# Tuning an antibody Fv against a Myxococcus HicB family protein

The target, a HicB family protein from Myxococcus (possibly one domain of it): MNCTRRPQLFFKSTPGGPLGWRTTIRAEGLPEVKEDGRNSDEAKTLAYASLQRLVDASEAQGKPLDIEDFDIYVVDDDAEGAQ

The starting Fv: VH: QVQLQQSGADLVRPGASVKLSCTASGFIFENHFMHWVKQRPEQGLEWIGRILPEVGVSKYAPKFQDKATLTADTSSNTAYLQLSSLTSEDTAVYYCGRSKYLDSWGQGTTLTVSS VL: DIVMTQSQKLMSTSVGDRVSITCKASQIINRKLAWYQQKPGQSPKPLIYLASSRQTGVPDRFTGSGSGTDFTLTINNVQSDDLADYFCLQAYSTQRTFGAGTKLELK

The predicted pose of the binder on its target:
Amino acid sequence: MNCTRRPQLFFKSTPGGPLGWRTTIRAEGLPEVKEDGRNSDEAKTLAYASLQRLVDASEAQGKPLDIEDFDIYVVDDDAEGAQ
Amino acid sequence: QVQLQQSGADLVRPGASVKLSCTASGFIFENHFMHWVKQRPEQGLEWIGRILPEVGVSKYAPKFQDKATLTADTSSNTAYLQLSSLTSEDTAVYYCGRSKYLDSWGQGTTLTVSS
Amino acid sequence: DIVMTQSQKLMSTSVGDRVSITCKASQIINRKLAWYQQKPGQSPKPLIYLASSRQTGVPDRFTGSGSGTDFTLTINNVQSDDLADYFCLQAYSTQRTFGAGTKLELK
């Protein structure tokens, strides 16, 4: 018996990197996305834009991806006053 | 019990903007994609876009890219659809829906754009 | 855009009948299709997701089938409460698209 599990996507936003904030997105089956921003919102926005480009590229090749198929986990250092 | 409660009917003039709301209860709001759908009798159902409230990122159908703005407020469990530069073509019923297969729908908000 | 075609705009039926409503995608969408029921003045009611999985509370007489491009919603033993509009949704791509709907009415 085989159980099909949902692929996982990890969205992580932390202080660091050359601009002050870094957002990474690790989704099963896709290249890692890493973007830097001067603040948390900029880094997140850029990272999502990069993820969307990967999704759009896959769709253009006849292999649509829908990130709603993923179990999404978020670690956001800005949200709880971390560090 | 999952519920999506939408704001009431609105009558607005051409050229204005409007912000429609969709308040969620009975589930963890920030972890679910929230979708918006436009319905007109002759054009049927049209997907506007979706947003993930926890991250605040959205995607739009090309037709609505310059018309609609999706936002969400996780502290109030509310998703918003803002429509700009209103014309008679924006007269419709607007629904919010939850998750990939829109497994819960709000009751709809009727928007009338009239001179 | 993935176009979803429901070729039957109107179907007449009688209580107790078996009715099949079809939906065709302009490309392969595997099984990422949902069905909805809508009555005048009401929001859509979810019926089926992933082509054949019933939403909670949907009676057994509603069944979904199909894969790829051709999908069918079958209503067995039609009841008067089943007279409504029915439409499909593809969720294969980020941009969702809907069928134009099929109205089921009493003969």

The site combines an acidic patch (Asp66, Glu68, Asp69), a helix carrying Lys44 and Tyr48, and strand residues Phe11, Ile72 and Val74. Binder residues are marked VH or VL and numbered sequentially along each chain; unmarked residues are the target's. All structures here are predicted, and the binding outcomes are computed from them, not measured.

## Around the acidic patch

VH R50L + VL K32S replaces two salt-bridging residues: VH Arg50 pairs with Asp66 and Glu68, and VL Lys32 with Asp69. In the prediction, this appears to compromise binding. No reliable pose emerges. Lost charge pairing is the likely cause, though the two changes can't be separated.

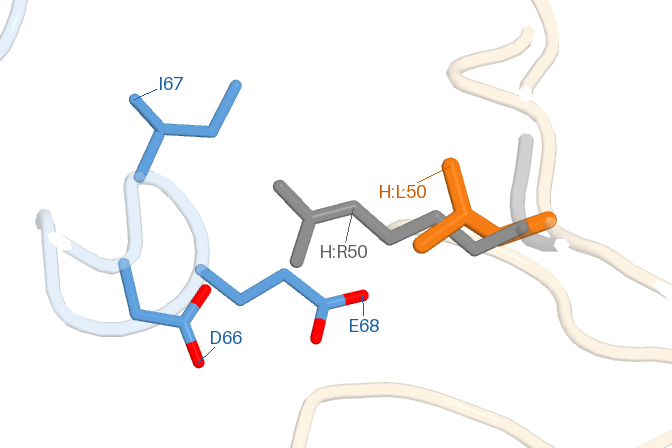
VH R50L beside Asp66, Ile67 and Glu68, with the old side chain gray, the new one orange and target residues blue. Throughout, dashed lines are the polar contacts of just the one model drawn; some don't hold up in repeat predictions, and the text doesn't count them.

VH L52I + VH S99L alters a leucine with no steady contact and a serine that grazes Glu68. With both in place, the target is predicted to be engaged worse than by the running best. The pose is uncertain, so crowding near Glu68 is only a guess.

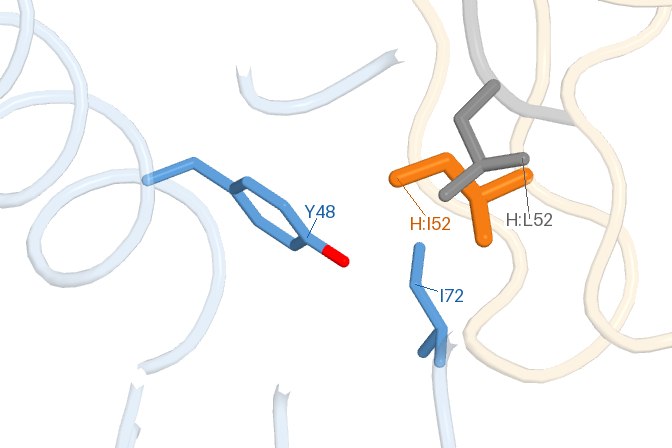
VH L52I with Tyr48 and Ile72.

VL R96K swaps an arginine that pairs with Asp66 and Glu68. We'd expect binding on par with the running best's. Lysine keeps both salt bridges, suggesting that the charge is what matters, although VH Lys59 loses its bridge to Asp56. Arginine stays.

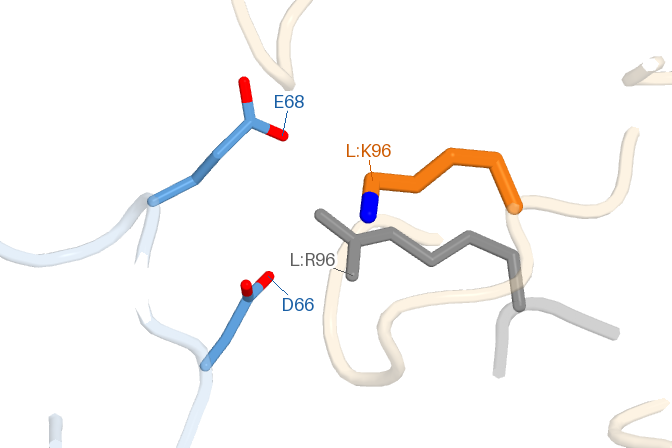
VL R96K with Asp66 and Glu68.

VH F33K + VL R96H changes that same arginine and the ring lying against Ile67 and Glu68. Binding is expected to fall far below the running best's. There is no dependable pose to inspect, but losing aromatic packing or trading arginine for a mostly neutral histidine could each hurt.

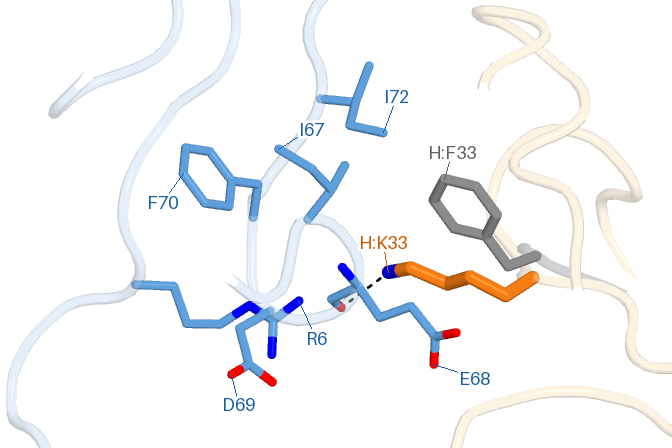
VH F33K with nearby target residues, including Ile67, Glu68 and Ile72.

## The Tyr48 helix

In VH V57L + VL S53T, the valine rests on Tyr48 and the serine has no steady partner. This sequence is predicted to bind more tightly and becomes the running best. VH Leu57 also reaches Leu51 and Ile67, while VH Val55 gains a backbone hydrogen bond to Tyr48 and contact with Val74. VL Thr53 makes no steady contact here. Fuller hydrophobic packing is a plausible reason, but neither change is isolated.

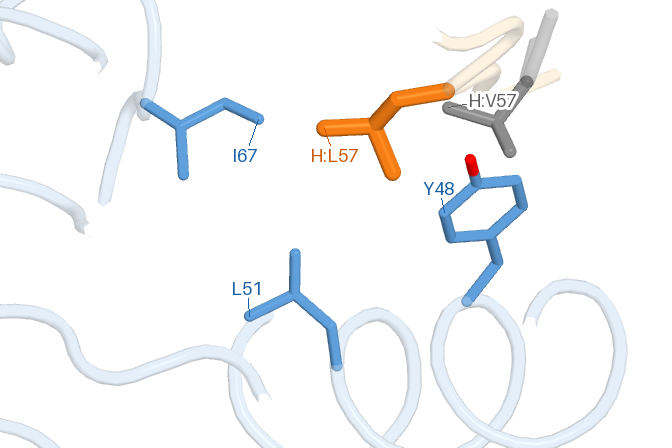
VH V57L with Tyr48, Leu51 and Ile67.

VH L57W enlarges the leucine touching Tyr48, Leu51 and Ile67. In this binder, it reduces predicted binding. Tryptophan keeps those partners and hydrogen-bonds to Gln52, which VH Lys59 stops touching. The ring may be too bulky, but the contacts don't clearly explain the loss.

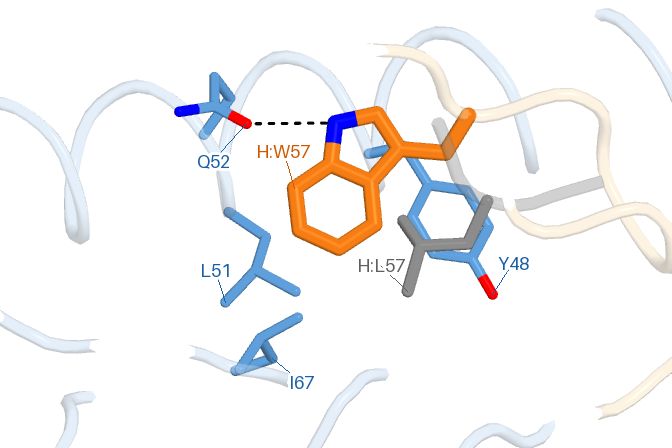
VH L57W with Tyr48, Leu51, Gln52 and Ile67.

## CDR-L3 and the rim

VL T94N replaces a threonine that only brushes the target's Val55, Leu65 and Asp66. By the prediction, it appears to boost binding, and it is carried forward. Asparagine sits against target Val55, hydrogen-bonds to the Ile67 backbone, and forms a backbone-to-backbone bond with Leu65. These bonds probably outweigh VH Phe33 and VH Leu57 losing touch with Ile67.

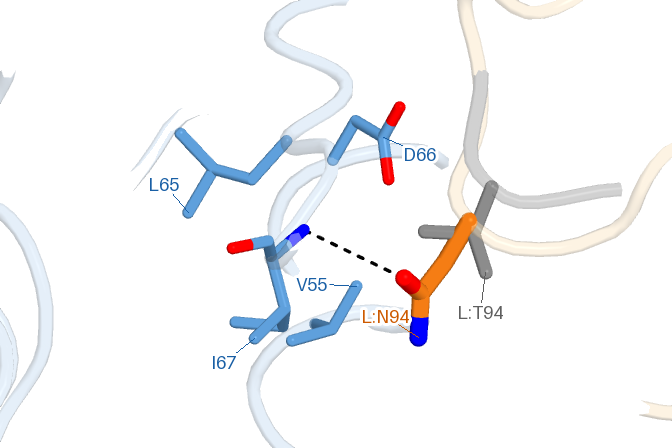
VL T94N with the target's Val55, Leu65, Asp66 and Ile67.

VH N31L changes an asparagine with no regular target contact. With it in place, the modelled target is engaged worse than by the running best. Leucine finds no partner either, so contacts offer no explanation.

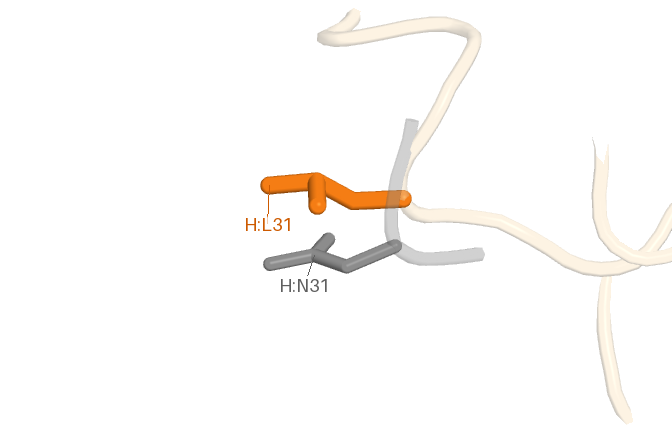
VH N31L, with no target residue close enough to draw.

VL N30S alters another asparagine lacking a steady partner. We'd expect this variant to match the running best. Serine also stays clear of the target, which likely explains the tie, and it isn't kept.

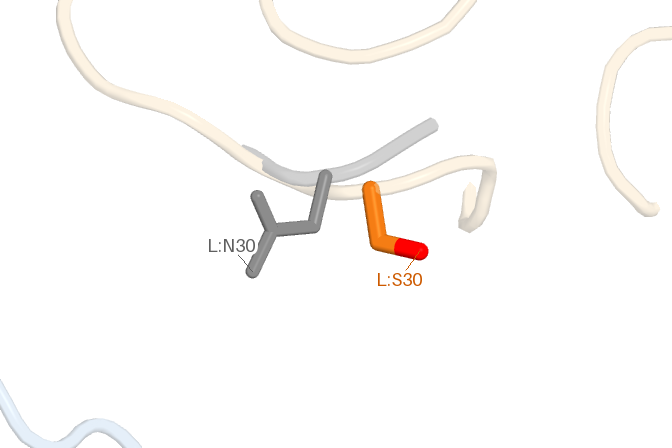
VL N30S, with no target residue near enough to show.

## The Phe11 and Val74 surface

VH E54I + VH L57V replaces a glutamate lying on Val74 and reverts the leucine, which by now touches only Tyr48. Binding is expected to increase, making this the running best. The pose shifts: VH Ile54 meets Phe11, Lys44 and Val74, VH Val57 keeps Tyr48, and VH Asn31 hydrogen-bonds to the Ile72 backbone. VH Val55 gives up the contacts it gained earlier. A nonpolar side chain plausibly suits this greasy surface better than a carboxylate, though the credit belongs to the pair.

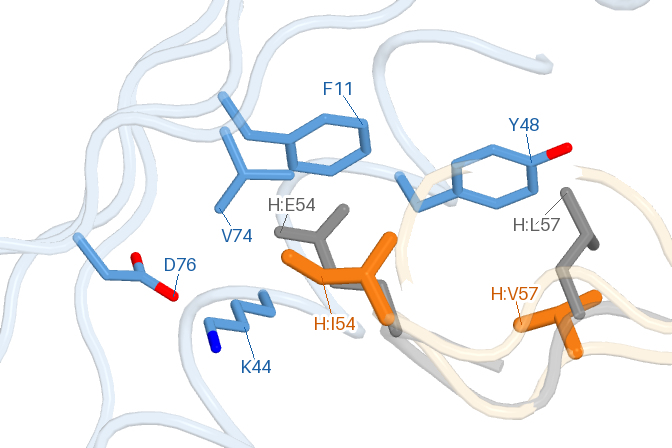
VH E54I + VH L57V near Phe11, Lys44, Tyr48 and Val74, with the old binder laid onto the new pose.

VH N31L returns, now replacing an asparagine that touches and hydrogen-bonds to Ile72. This sequence is predicted to bind with unchanged tightness and isn't kept. Leucine contacts Ile72 and Val74, while VH Ile54 loses Val74. New packing may just offset the lost contacts, a trade the earlier pose didn't offer.

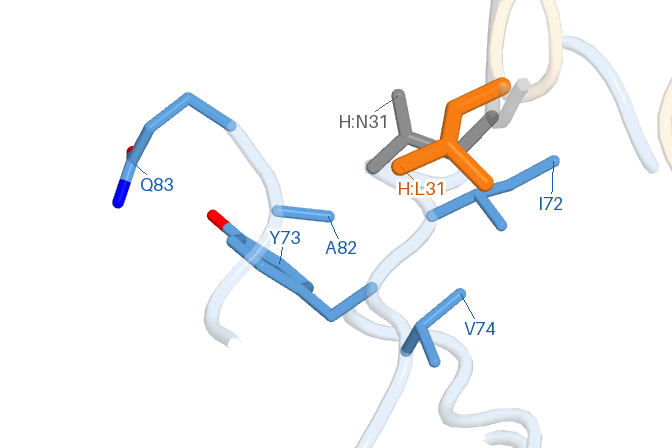
VH N31L with target residues including Ile72, Tyr73 and Val74.

VH I54Y changes the isoleucine against Phe11, Lys44 and Val74. In this binder, it boosts predicted binding and is carried forward. Tyrosine keeps all three partners and adds a backbone hydrogen bond with Lys44. VH Phe33 picks up Ile72, and VH Leu52 picks up Phe11. The broad ring probably seats the loop more snugly.

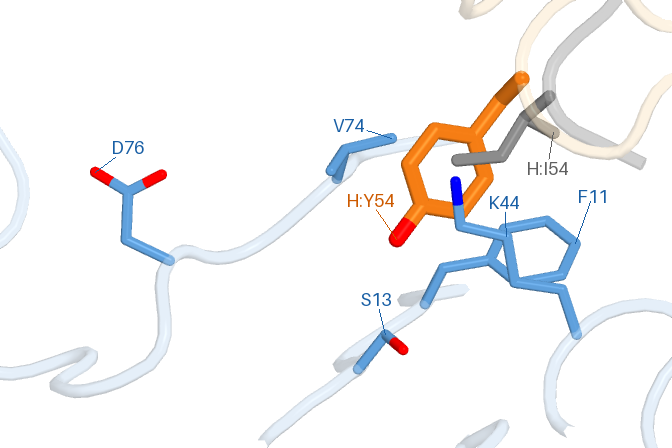
VH I54Y with target residues including Phe11, Lys44 and Val74.

## Near Asn2, Tyr48 and Glu68

VL R31N replaces an arginine that skims Asn2. Computationally, it appears neutral, so arginine stays. Asparagine has no steady partner, and VL Lys32 loses its bridge to Asp69, hinting that this bridge is dispensable here.

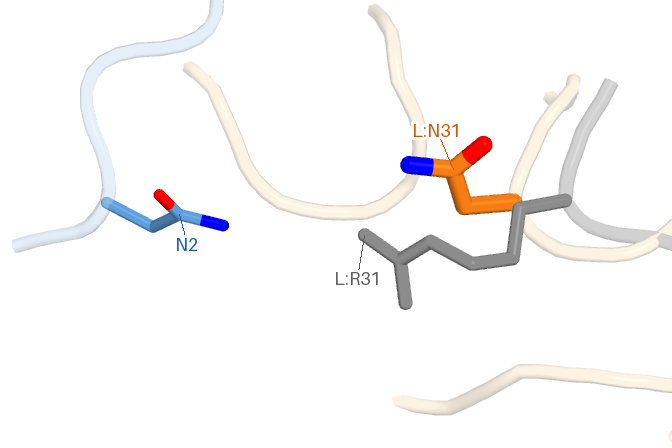
VL R31N with Asn2.

VH V55W enlarges a valine nestled against Phe11, Lys44 and Tyr48. With it in place, the target is predicted to be engaged far worse than by the running best. Tryptophan loses Lys44 and reaches Leu9, Leu51 and Ile67, but the pose shifts and CDR-H1 lets go of Ile72 and Val74. The bulk likely pushes the Fv out of position.

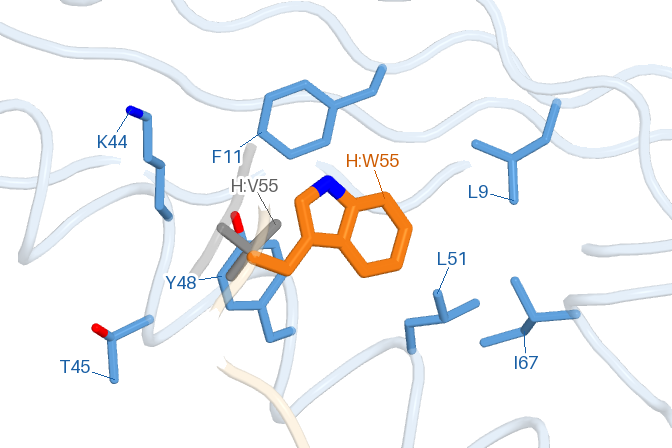
VH V55W with target residues including Leu9, Phe11, Lys44 and Tyr48.

VH N31M + VH V55M changes that valine and the asparagine resting on Ile72. We'd expect binding far weaker than the running best's. VH Met31 keeps Ile72, but VH Met55 loses Lys44. The pose moves again, pulling VH Glu30 off Val74, VH Phe33 off Ile72 and VH Leu52 off Phe11. The resemblance to the tryptophan variant points to size at VH 55, without clearing VH Met31.

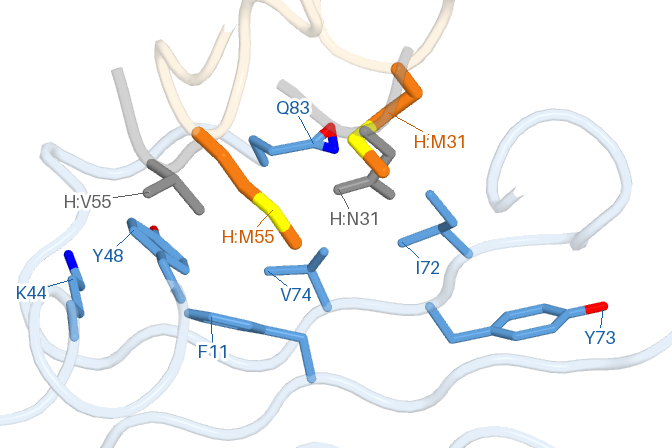
VH N31M + VH V55M with target residues including Phe11, Lys44, Tyr48 and Ile72.

VH S99A + VL R31S alters residues that lightly touch Glu68 and Asn2, respectively. Binding is expected to stay level with the running best. Alanine still grazes Glu68, and serine has no steady partner. Both old contacts were probably marginal, and neither change is kept.

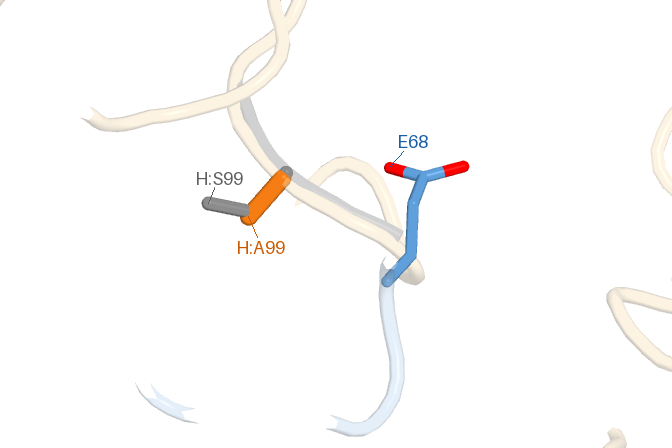
VH S99A with Glu68.

## What this target wants

The best design carries VH E54Y + VL S53T + VL T94N and is predicted to bind far better than the start: VH: QVQLQQSGADLVRPGASVKLSCTASGFIFENHFMHWVKQRPEQGLEWIGRILPYVGVSKYAPKFQDKATLTADTSSNTAYLQLSSLTSEDTAVYYCGRSKYLDSWGQGTTLTVSS VL: DIVMTQSQKLMSTSVGDRVSITCKASQIINRKLAWYQQKPGQSPKPLIYLASTRQTGVPDRFTGSGSGTDFTLTINNVQSDDLADYFCLQAYSNQRTFGAGTKLELK

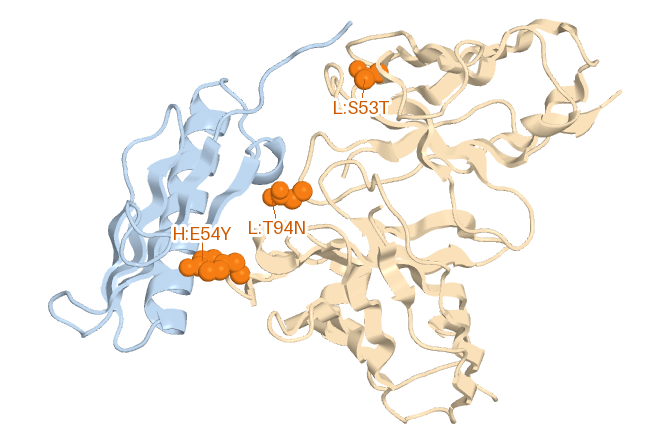
The final complex, with the target pale blue, the binder pale orange and side chains that differ from the start as orange spheres.

The predictions favor positive charge facing the acidic patch, supplied by VH Arg50, VH Lys100, VL Lys32 and VL Arg96, where lysine also serves. Beside them, VH His35 hydrogen-bonds to Glu68, and the VH Phe33 ring covers Ile67, Glu68 and Ile72.

Across Phe11, Lys44, Tyr48 and Val74, they favor closely fitted nonpolar packing: tyrosine at VH 54, leucine at VH 52, valine at VH 55, and valine or leucine at VH 57. They also favor asparagine at VL 94, although its bonds aren't among the final model's steady contacts. VL Thr53 ends up hydrogen-bonded to Asn2, but is never tested alone.

The predictions argue against stripping charge from around the acidic patch, putting tryptophan at VH 57 and, above all, enlarging VH Val55. On this surface, touching more target residues doesn't guarantee a better design.